Client: A tyrosine on a loop stands out in the middle of this site, with a second tyrosine beside it and charged residues around them. The target is a DUF4468 domain-containing protein from Psychroflexus, possibly just one domain of it.

Target: MAKIYFLVLAVFLTLNSTSQSKDLPKFDFENYYFPKALVIDVKDKNQVQLKNDVRSWIKNYFTESSLIDSSYSENSFLITGKSIRLLKIKNLPTDLKYDIKISLRDNKYKFEIKKIYYKYYTEFREISNVNLIKDDIIKNDLLESRSIISSFFHDLNSNLFNTITAENNGW

Starting minibinder: SEEERAYYAVRFEALRAELEAAERAGRNVLGLTEEEFRRHLRVFREKGVITAEEEREYLDRFLALLQ

Co-folded model of the target and the binder:
């Protein structure tokens, strides 16, 4: 009798300890000034564990079409990625390219958006101070894109966080 | 790949439409330098969207706007 109740209690405790979730703060895209950074606390993860988790996330989250480059040095990942047709610029479905840096410490990481770019005909152009853009249609379309871009990076960082905090029970 | 060529074909049609609009206006309203326009045309040629002759033709049309 007591053995059965202990096993059920242990299962419930295991299930209750498997999740660490929260709503992450959003990146501020009221302007296109870079870098933009958030520091995210991660309970019970040291720097080595975080390195392995982020490396796994890069391998599993990105596809051939969405990962341009990744590297690791000085406790940081540098990632260049692409989101195909995320934007609409001059009525043209338009890719977003981005450079991010994920810096690791014990029990936290910094997610840093270094640069973003939009596809202009055949090549990527950096998105920065849109007030300097002479084409008013492009300027207005980039201003209207702020919400979509902010949501993209929020989802990207949230996916990373959920991967890091997903419970692996050694099953 | 055919998907890659189709992707660039759509982008070329957008550039061509802007060139035609600039020609109707009689001035370079595209906001592109000669160097930028050349680079875009070369990529369209490399992707098989335009021929070498078409590359030259569109370039000559753009250069006419700069005069």
């Amino acid at each position: 009798m007591a053995k059965i109740y202990f096993l059920v209690l242990a299962v419930f405790l295991t299930l209750n300890s498997t999740s660490q979730s929260k709503d992450l703060p959003k990146f501020d895209f009221e302007n296109y000034y870079f870098p933009k950074a958030l520091v995210i606390d991660v309970k019970d993860k040291n720097q080595v564990q975080l390195k392995n988790d982020v490396r796994s996330w890069i391998k599993n989250y990105f596809t051939e079409s969405s990962l341009i480059d990744s590297s690791y040095s000085e406790n940081s990942f540098l990632i260049t990625g692409k989101s195909i047709r995320l934007l609409k610029i001059k009525n043209l479905p338009t890719d977003l390219k981005y450079d991010i840096k994920i810096s690791l410490r014990d029990n936290k990481y910094k997610f840093e958006i270094k640069k973003i770019y939009y596809k202009y005909y055949t090549e990527f152009r950096e998105i920065s101070n849109v007030n300097l853009i002479k084409d008013d249609i492009i300027k207005n379309d980039l201003l209207e894109s702020r919400s979509i871009i902010s949501s993209f990076f929020h989802d990207l960082n949230s996916n990373l966080f959920n991967t890091i905090t997903a419970e692996n029970n050694g099953w | 790949s055919e998907e890659e060529r189709a992707y660039y074909a759509v982008r070329f049609e957008a550039l061509r439409a802007e060139l035609e609009a600039a020609e109707r206006a009689g001035r370079n309203v595209l906001g592109l330098t000669e160097e930028e326009f050349r680079r875009h045309l070369r990529v369209f040629r490399e992707k098989g969207v335009i021929t070498a002759e078409e590359e030259r033709e569109y370039l000559d049309r753009f250069l006419a706007l700069l005069q």

Consultant: That is the target's Tyr121, which the binder faces with two helices and a loop. Residues numbered 85 and above here are the target's, and lower ones are the binder's. All structures and binding changes are computed, with none confirmed by measurement. Each trial is compared with the parent, the best design so far.

Client: Should F44G be considered a gain-of-binding variant?

Consultant: No, it is predicted to lose binding badly. Phe44, on the binder's second helix, rests against the target's Thr122, and with glycine no reliable complex emerges. Removing the ring probably leaves a cavity, and glycine may also loosen the helix.

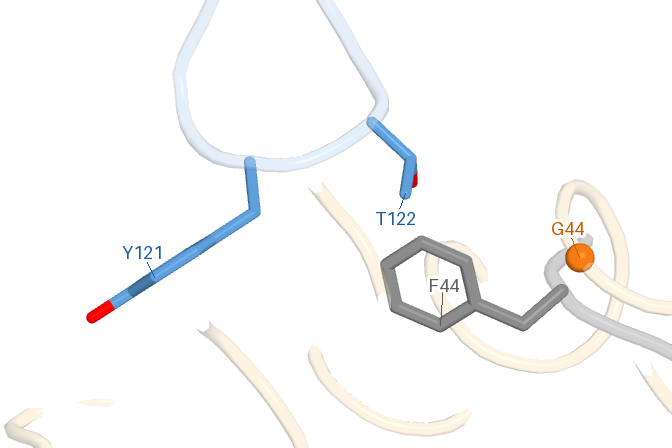
F44G beside target Tyr121 and Thr122, with the old side chain gray, the new residue orange and the target blue. The close-ups each come from a single predicted structure, whose polar contacts are dashed; a bond that most other predictions lack is treated as absent in the text.

Client: If we introduced R11H/L30P, should we expect improvement?

Consultant: Yes, improvement is predicted, and this becomes the parent. On the first helix, His11 keeps Arg11's packing against Leu92 and Tyr121, but gives up the Lys119 contact and the hydrogen bonds to the target's backbone. In the loop, Leu30 only grazed Tyr120, whereas Pro30 sits against Asp135. Gly31's backbone now hydrogen-bonds to Arg125, and Glu18 to Tyr121, though Glu18 also nears the like-charged Asp135. Proline may stiffen the loop, but neither edit can be credited alone.

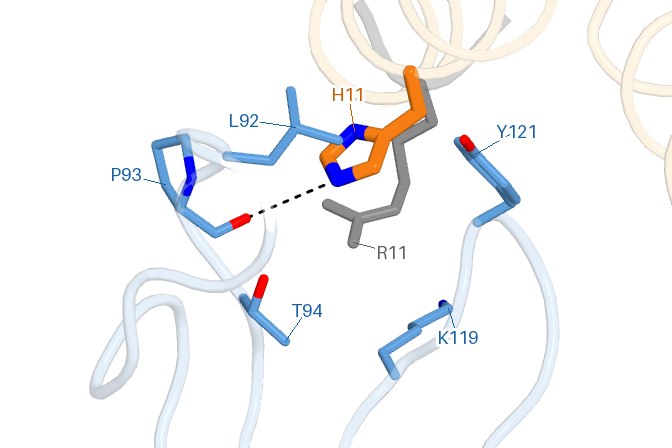
R11H with target Leu92, Pro93, Thr94, Lys119 and Tyr121.

Client: Would E18F be preferred over the parent?

Consultant: No, the parent is predicted to bind better. Glu18, on the first helix, forms a salt bridge with Lys90 besides its bond to Tyr121. Phenylalanine can make neither and only brushes Tyr121. The Gly31 bond to Arg125 also disappears.

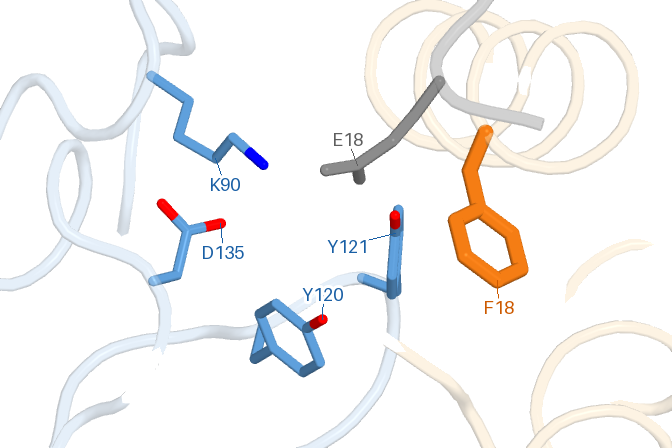
E18F with target Lys90, Tyr120, Tyr121 and Asp135.

Client: Does E18Q make the binder stick better?

Consultant: No, predicted binding is far worse. Glutamine keeps the Tyr121 hydrogen bond but loses the Lys90 salt bridge, suggesting that the charge is worth having even near Asp135. The contacts don't explain why it fares worse than phenylalanine.

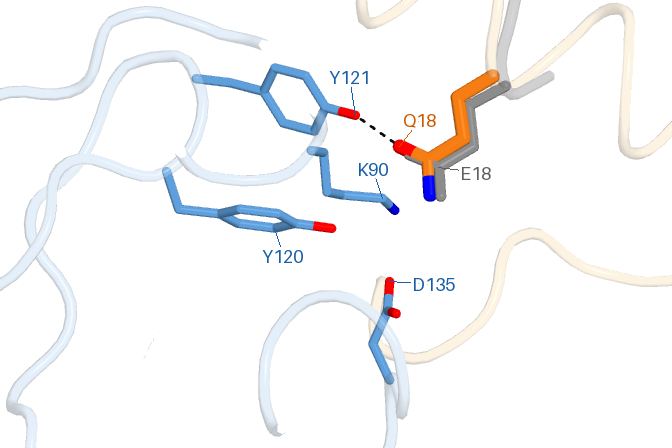
E18Q with target Lys90, Tyr120, Tyr121 and Asp135.

Client: Does A14V count as a gain in binding?

Consultant: No, it is predicted to be neutral, so the parent stays. Ala14, on the first helix, touches Leu92. Valine reaches Tyr121 too, and Glu18 settles against Lys90, but the extra packing brings no clear benefit.

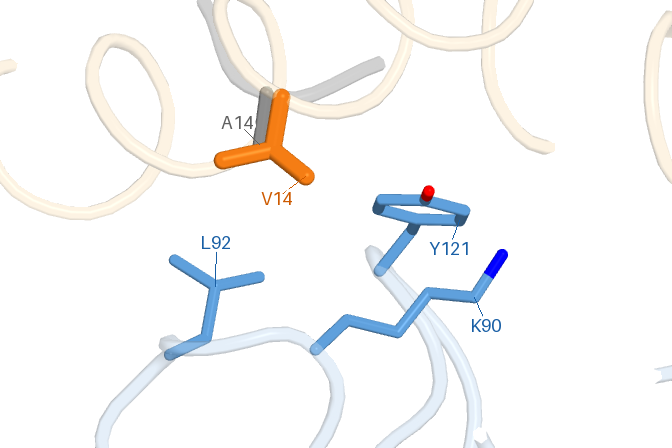
A14V with target Lys90, Leu92 and Tyr121.

Client: Should we expect A14V/E18F to improve the binder?

Consultant: No, expect a steep decline in predicted binding. Val14 touches Leu92 as alanine did, while Phe18 lies against Lys90 with no salt bridge or Tyr121 hydrogen bond. Given the single edits, losing glutamate is the likelier cause, though the pair does worse than E18F alone.

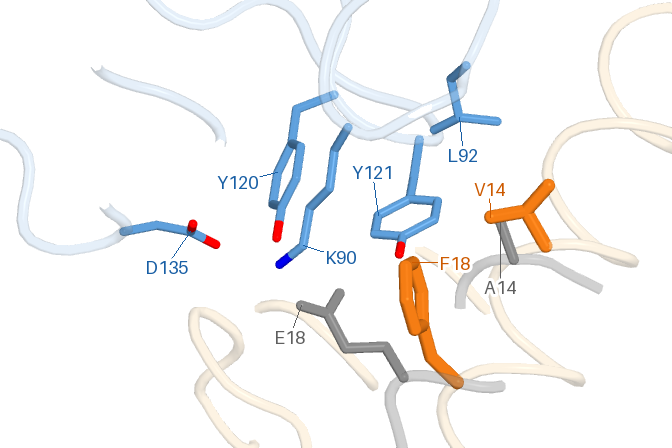
A14V/E18F with target Lys90, Leu92, Tyr120, Tyr121 and Asp135.

Client: Would R39H engage the target better than the parent?

Consultant: No, the predictions favor the parent by a wide margin. Arg39, on the second helix, lies along Glu123 and forms a salt bridge with it. Histidine still touches Glu123 and hydrogen-bonds to it, but is shorter and mostly uncharged, which probably makes it a poor substitute. His40 also loses contact with Tyr120.

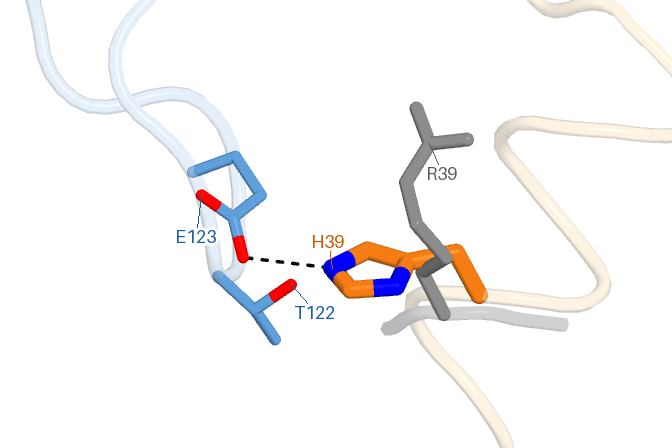
R39H with target Thr122 and Glu123.

Client: Does E36P help the binder hold on?

Consultant: No, it worsens predicted binding. Glu36, early in the second helix, pairs with the positive Arg125, whereas proline makes no lasting target contact. The lost salt bridge is a likely cause, and proline may also strain the helix.

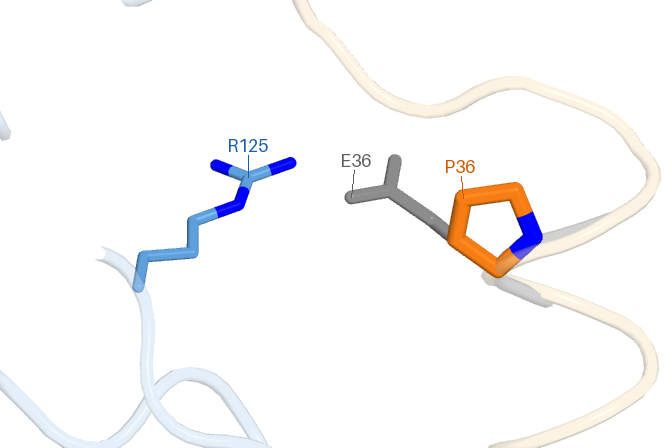
E36P with target Arg125.

Client: Is Y7V/E18L a gain-of-binding variant?

Consultant: No, a large loss is predicted, with no dependable binding arrangement. In the parent, Tyr7 on the first helix only skims Pro93, Asp95, Lys119 and Tyr121. Leucine cannot supply Glu18's charge, which fits the earlier losses there, but valine's share is unknown.

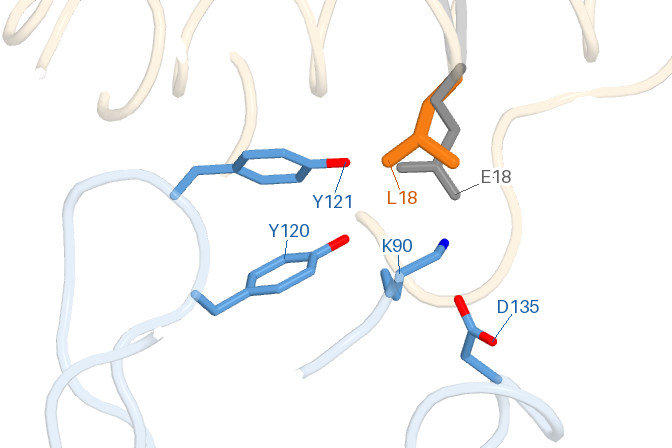
E18L, with the variant overlaid on the parent's pose, near target Lys90, Tyr120, Tyr121 and Asp135.

Client: If we introduced H40F, should the binder improve?

Consultant: Yes, the prediction improves, and H40F is carried forward. His40, on the second helix, lies across Tyr120, Tyr121, Thr122 and Glu123. Phenylalanine covers the same stretch without the hydrogen bond to Thr122. A nonpolar ring of similar size seems to suit this partly aromatic surface better.

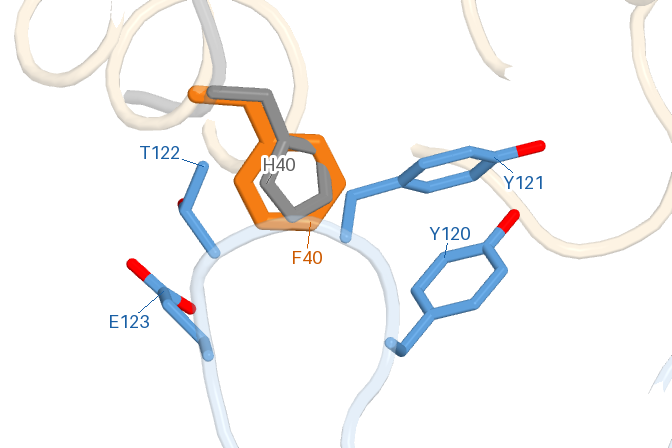
H40F with target Tyr120, Tyr121, Thr122 and Glu123.

Client: Would P30D be preferred over this parent?

Consultant: No, the parent is expected to bind better. Pro30 rests on Asp135, while aspartate leaves that contact and just grazes Tyr120. Charge repulsion or a looser loop could explain the loss, which comes despite a new hydrogen bond from Tyr8 to Lys119.

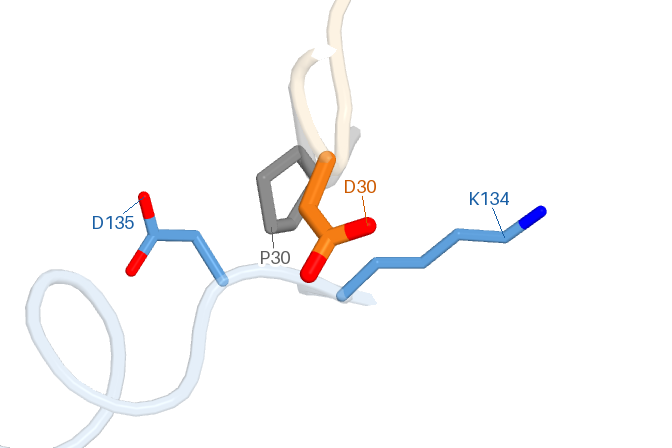
P30D with target Lys134 and Asp135.

Client: Does A14G make the binder stick better?

Consultant: Yes, predicted binding improves, making this the parent. Glycine trades alanine's packing on Leu92 for faint contact with Leu92 and Tyr121. Meanwhile, Tyr7 gains packing against Arg85 and hydrogen bonds to the backbone of Pro93 and Asp95. Removing the side chain may let the helix settle differently. Valine was tolerated, so simple crowding is an unlikely explanation.

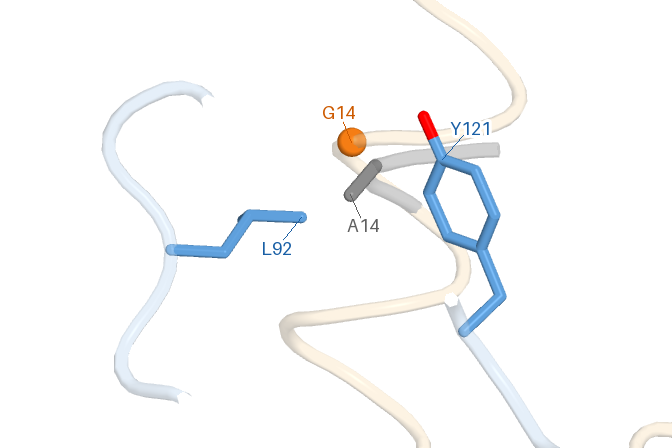
A14G with target Leu92 and Tyr121.

Client: Should F40W be considered a gain in binding?

Consultant: No, it is predicted to lose heavily. The binder shifts, and Trp40 meets Arg85 and Pro93 instead of the stretch from Tyr120 to Glu123. Tyr7 loses its newly gained contacts too. The double ring is probably too large for the space that histidine and phenylalanine fit.

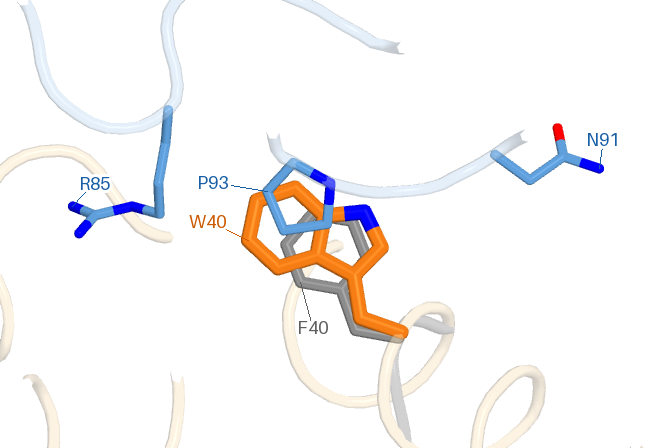
F40W, with the parent overlaid on the new pose, near target Arg85, Asn91 and Pro93.

Client: Should we expect improvement from E36R/R39A?

Consultant: No, expect a large drop in predicted binding. Ala39 loses touch with the target, and Arg36 takes over the Glu123 salt bridge, but now puts a positive charge near Arg125, glutamate's former partner. The loop also loses Gly31's bond to Arg125 and Leu32's contact with Tyr120. Each charge seems to need its own partner, though the edits' effects cannot be separated.

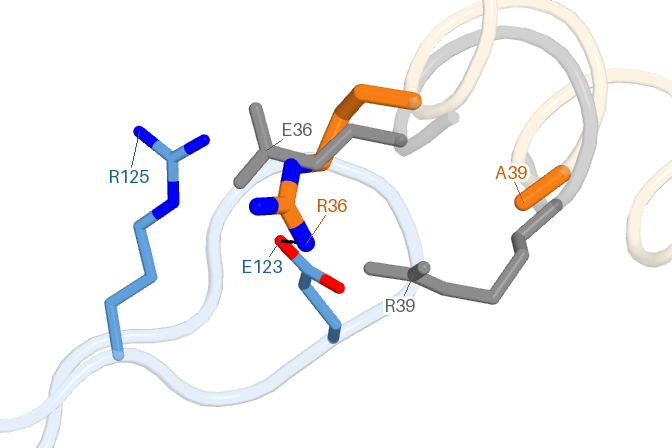
E36R/R39A with target Glu123 and Arg125.

Client: Would V43S be preferred for engaging the target?

Consultant: No, neither it nor the parent is predicted to bind better, so valine stays. Both side chains touch Thr122 from the second helix, suggesting that this contact needn't be hydrophobic.

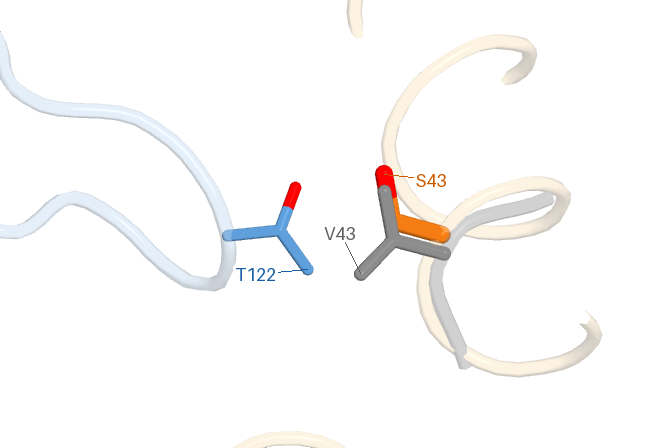
V43S with target Thr122.

Client: Does P30I tighten the binder's grip?

Consultant: No, predicted binding weakens. Isoleucine leaves Asp135 and barely reaches Tyr120, while Gly31 loses its Arg125 bond and Arg39 its packing on Glu123. Since both an acidic and a hydrophobic replacement fall short, proline's hold on the loop's shape is probably what matters.

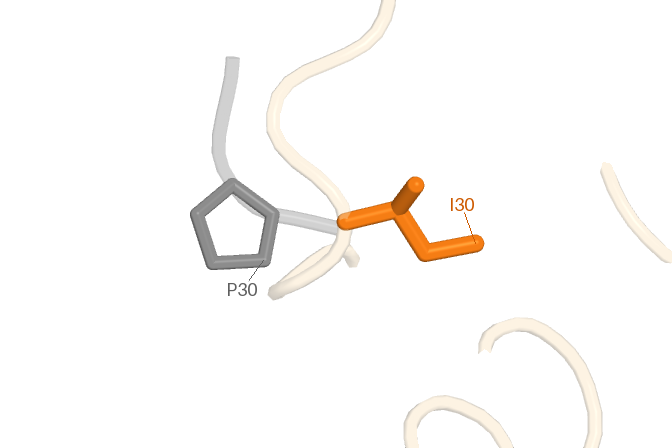
P30I, with the parent overlaid on the new pose and no target residue near enough to draw.

Client: Is E36Q/F44V a gain-of-binding variant?

Consultant: No, a severe loss is predicted, and no trustworthy complex forms. Glutamine removes the charge that paired with Arg125, and valine replaces the ring against Thr122. Both positions suffered from single edits earlier, so either could be responsible.

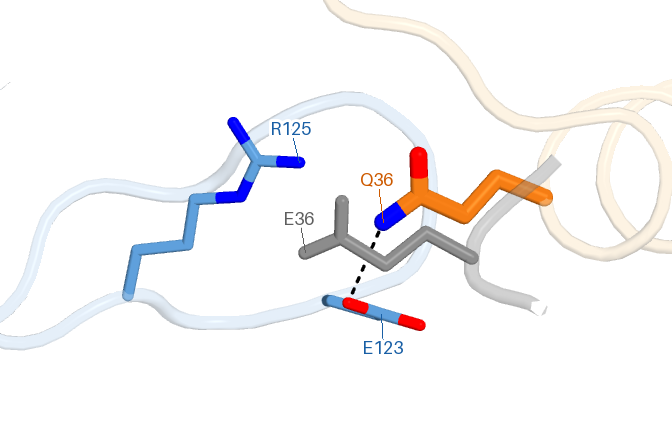
E36Q with target Glu123 and Arg125.

Client: Which design comes out best overall?

Consultant: The one carrying R11H/A14G/L30P/H40F. It is predicted to bind far better than the start, with a confidently modelled interface.

Its sequence is: SEEERAYYAVHFEGLRAELEAAERAGRNVPGLTEEEFRRFLRVFREKGVITAEEEREYLDRFLALLQ

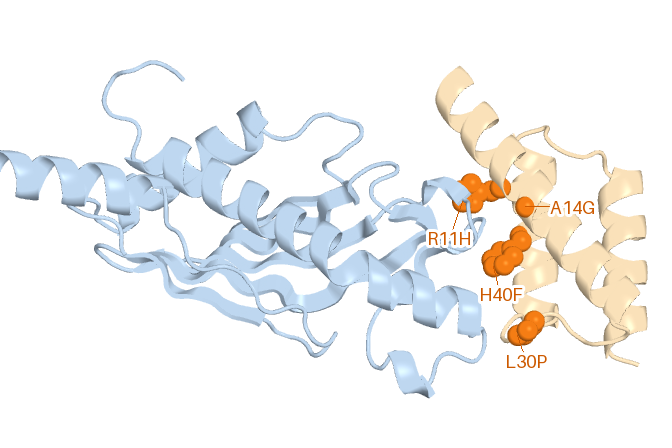
The final complex, with the target pale blue, the binder pale orange and side chains that differ from the start as orange spheres.

Client: What does this target want from a binder?

Consultant: The predictions favor a nonpolar center bordered by matched charges. At the center, they favor Phe40 across the target's Tyr120 to Glu123, and Phe44 against Thr122. Around it, they favor Glu18 for Lys90, Glu36 for Arg125 and Arg39 for Glu123.

In the binder's loop, proline is preferred at 30, with Gly31's backbone bonding to Arg125. On the first helix, glycine is preferred at 14, in a design where Tyr7 bonds to the target's backbone and His11 lies against Leu92 and Tyr121, though those two were never edited alone. Position 43 accepts valine or serine.

The predictions argue against removing or moving those three charges, shrinking Phe44, replacing Pro30, or enlarging Phe40 to tryptophan.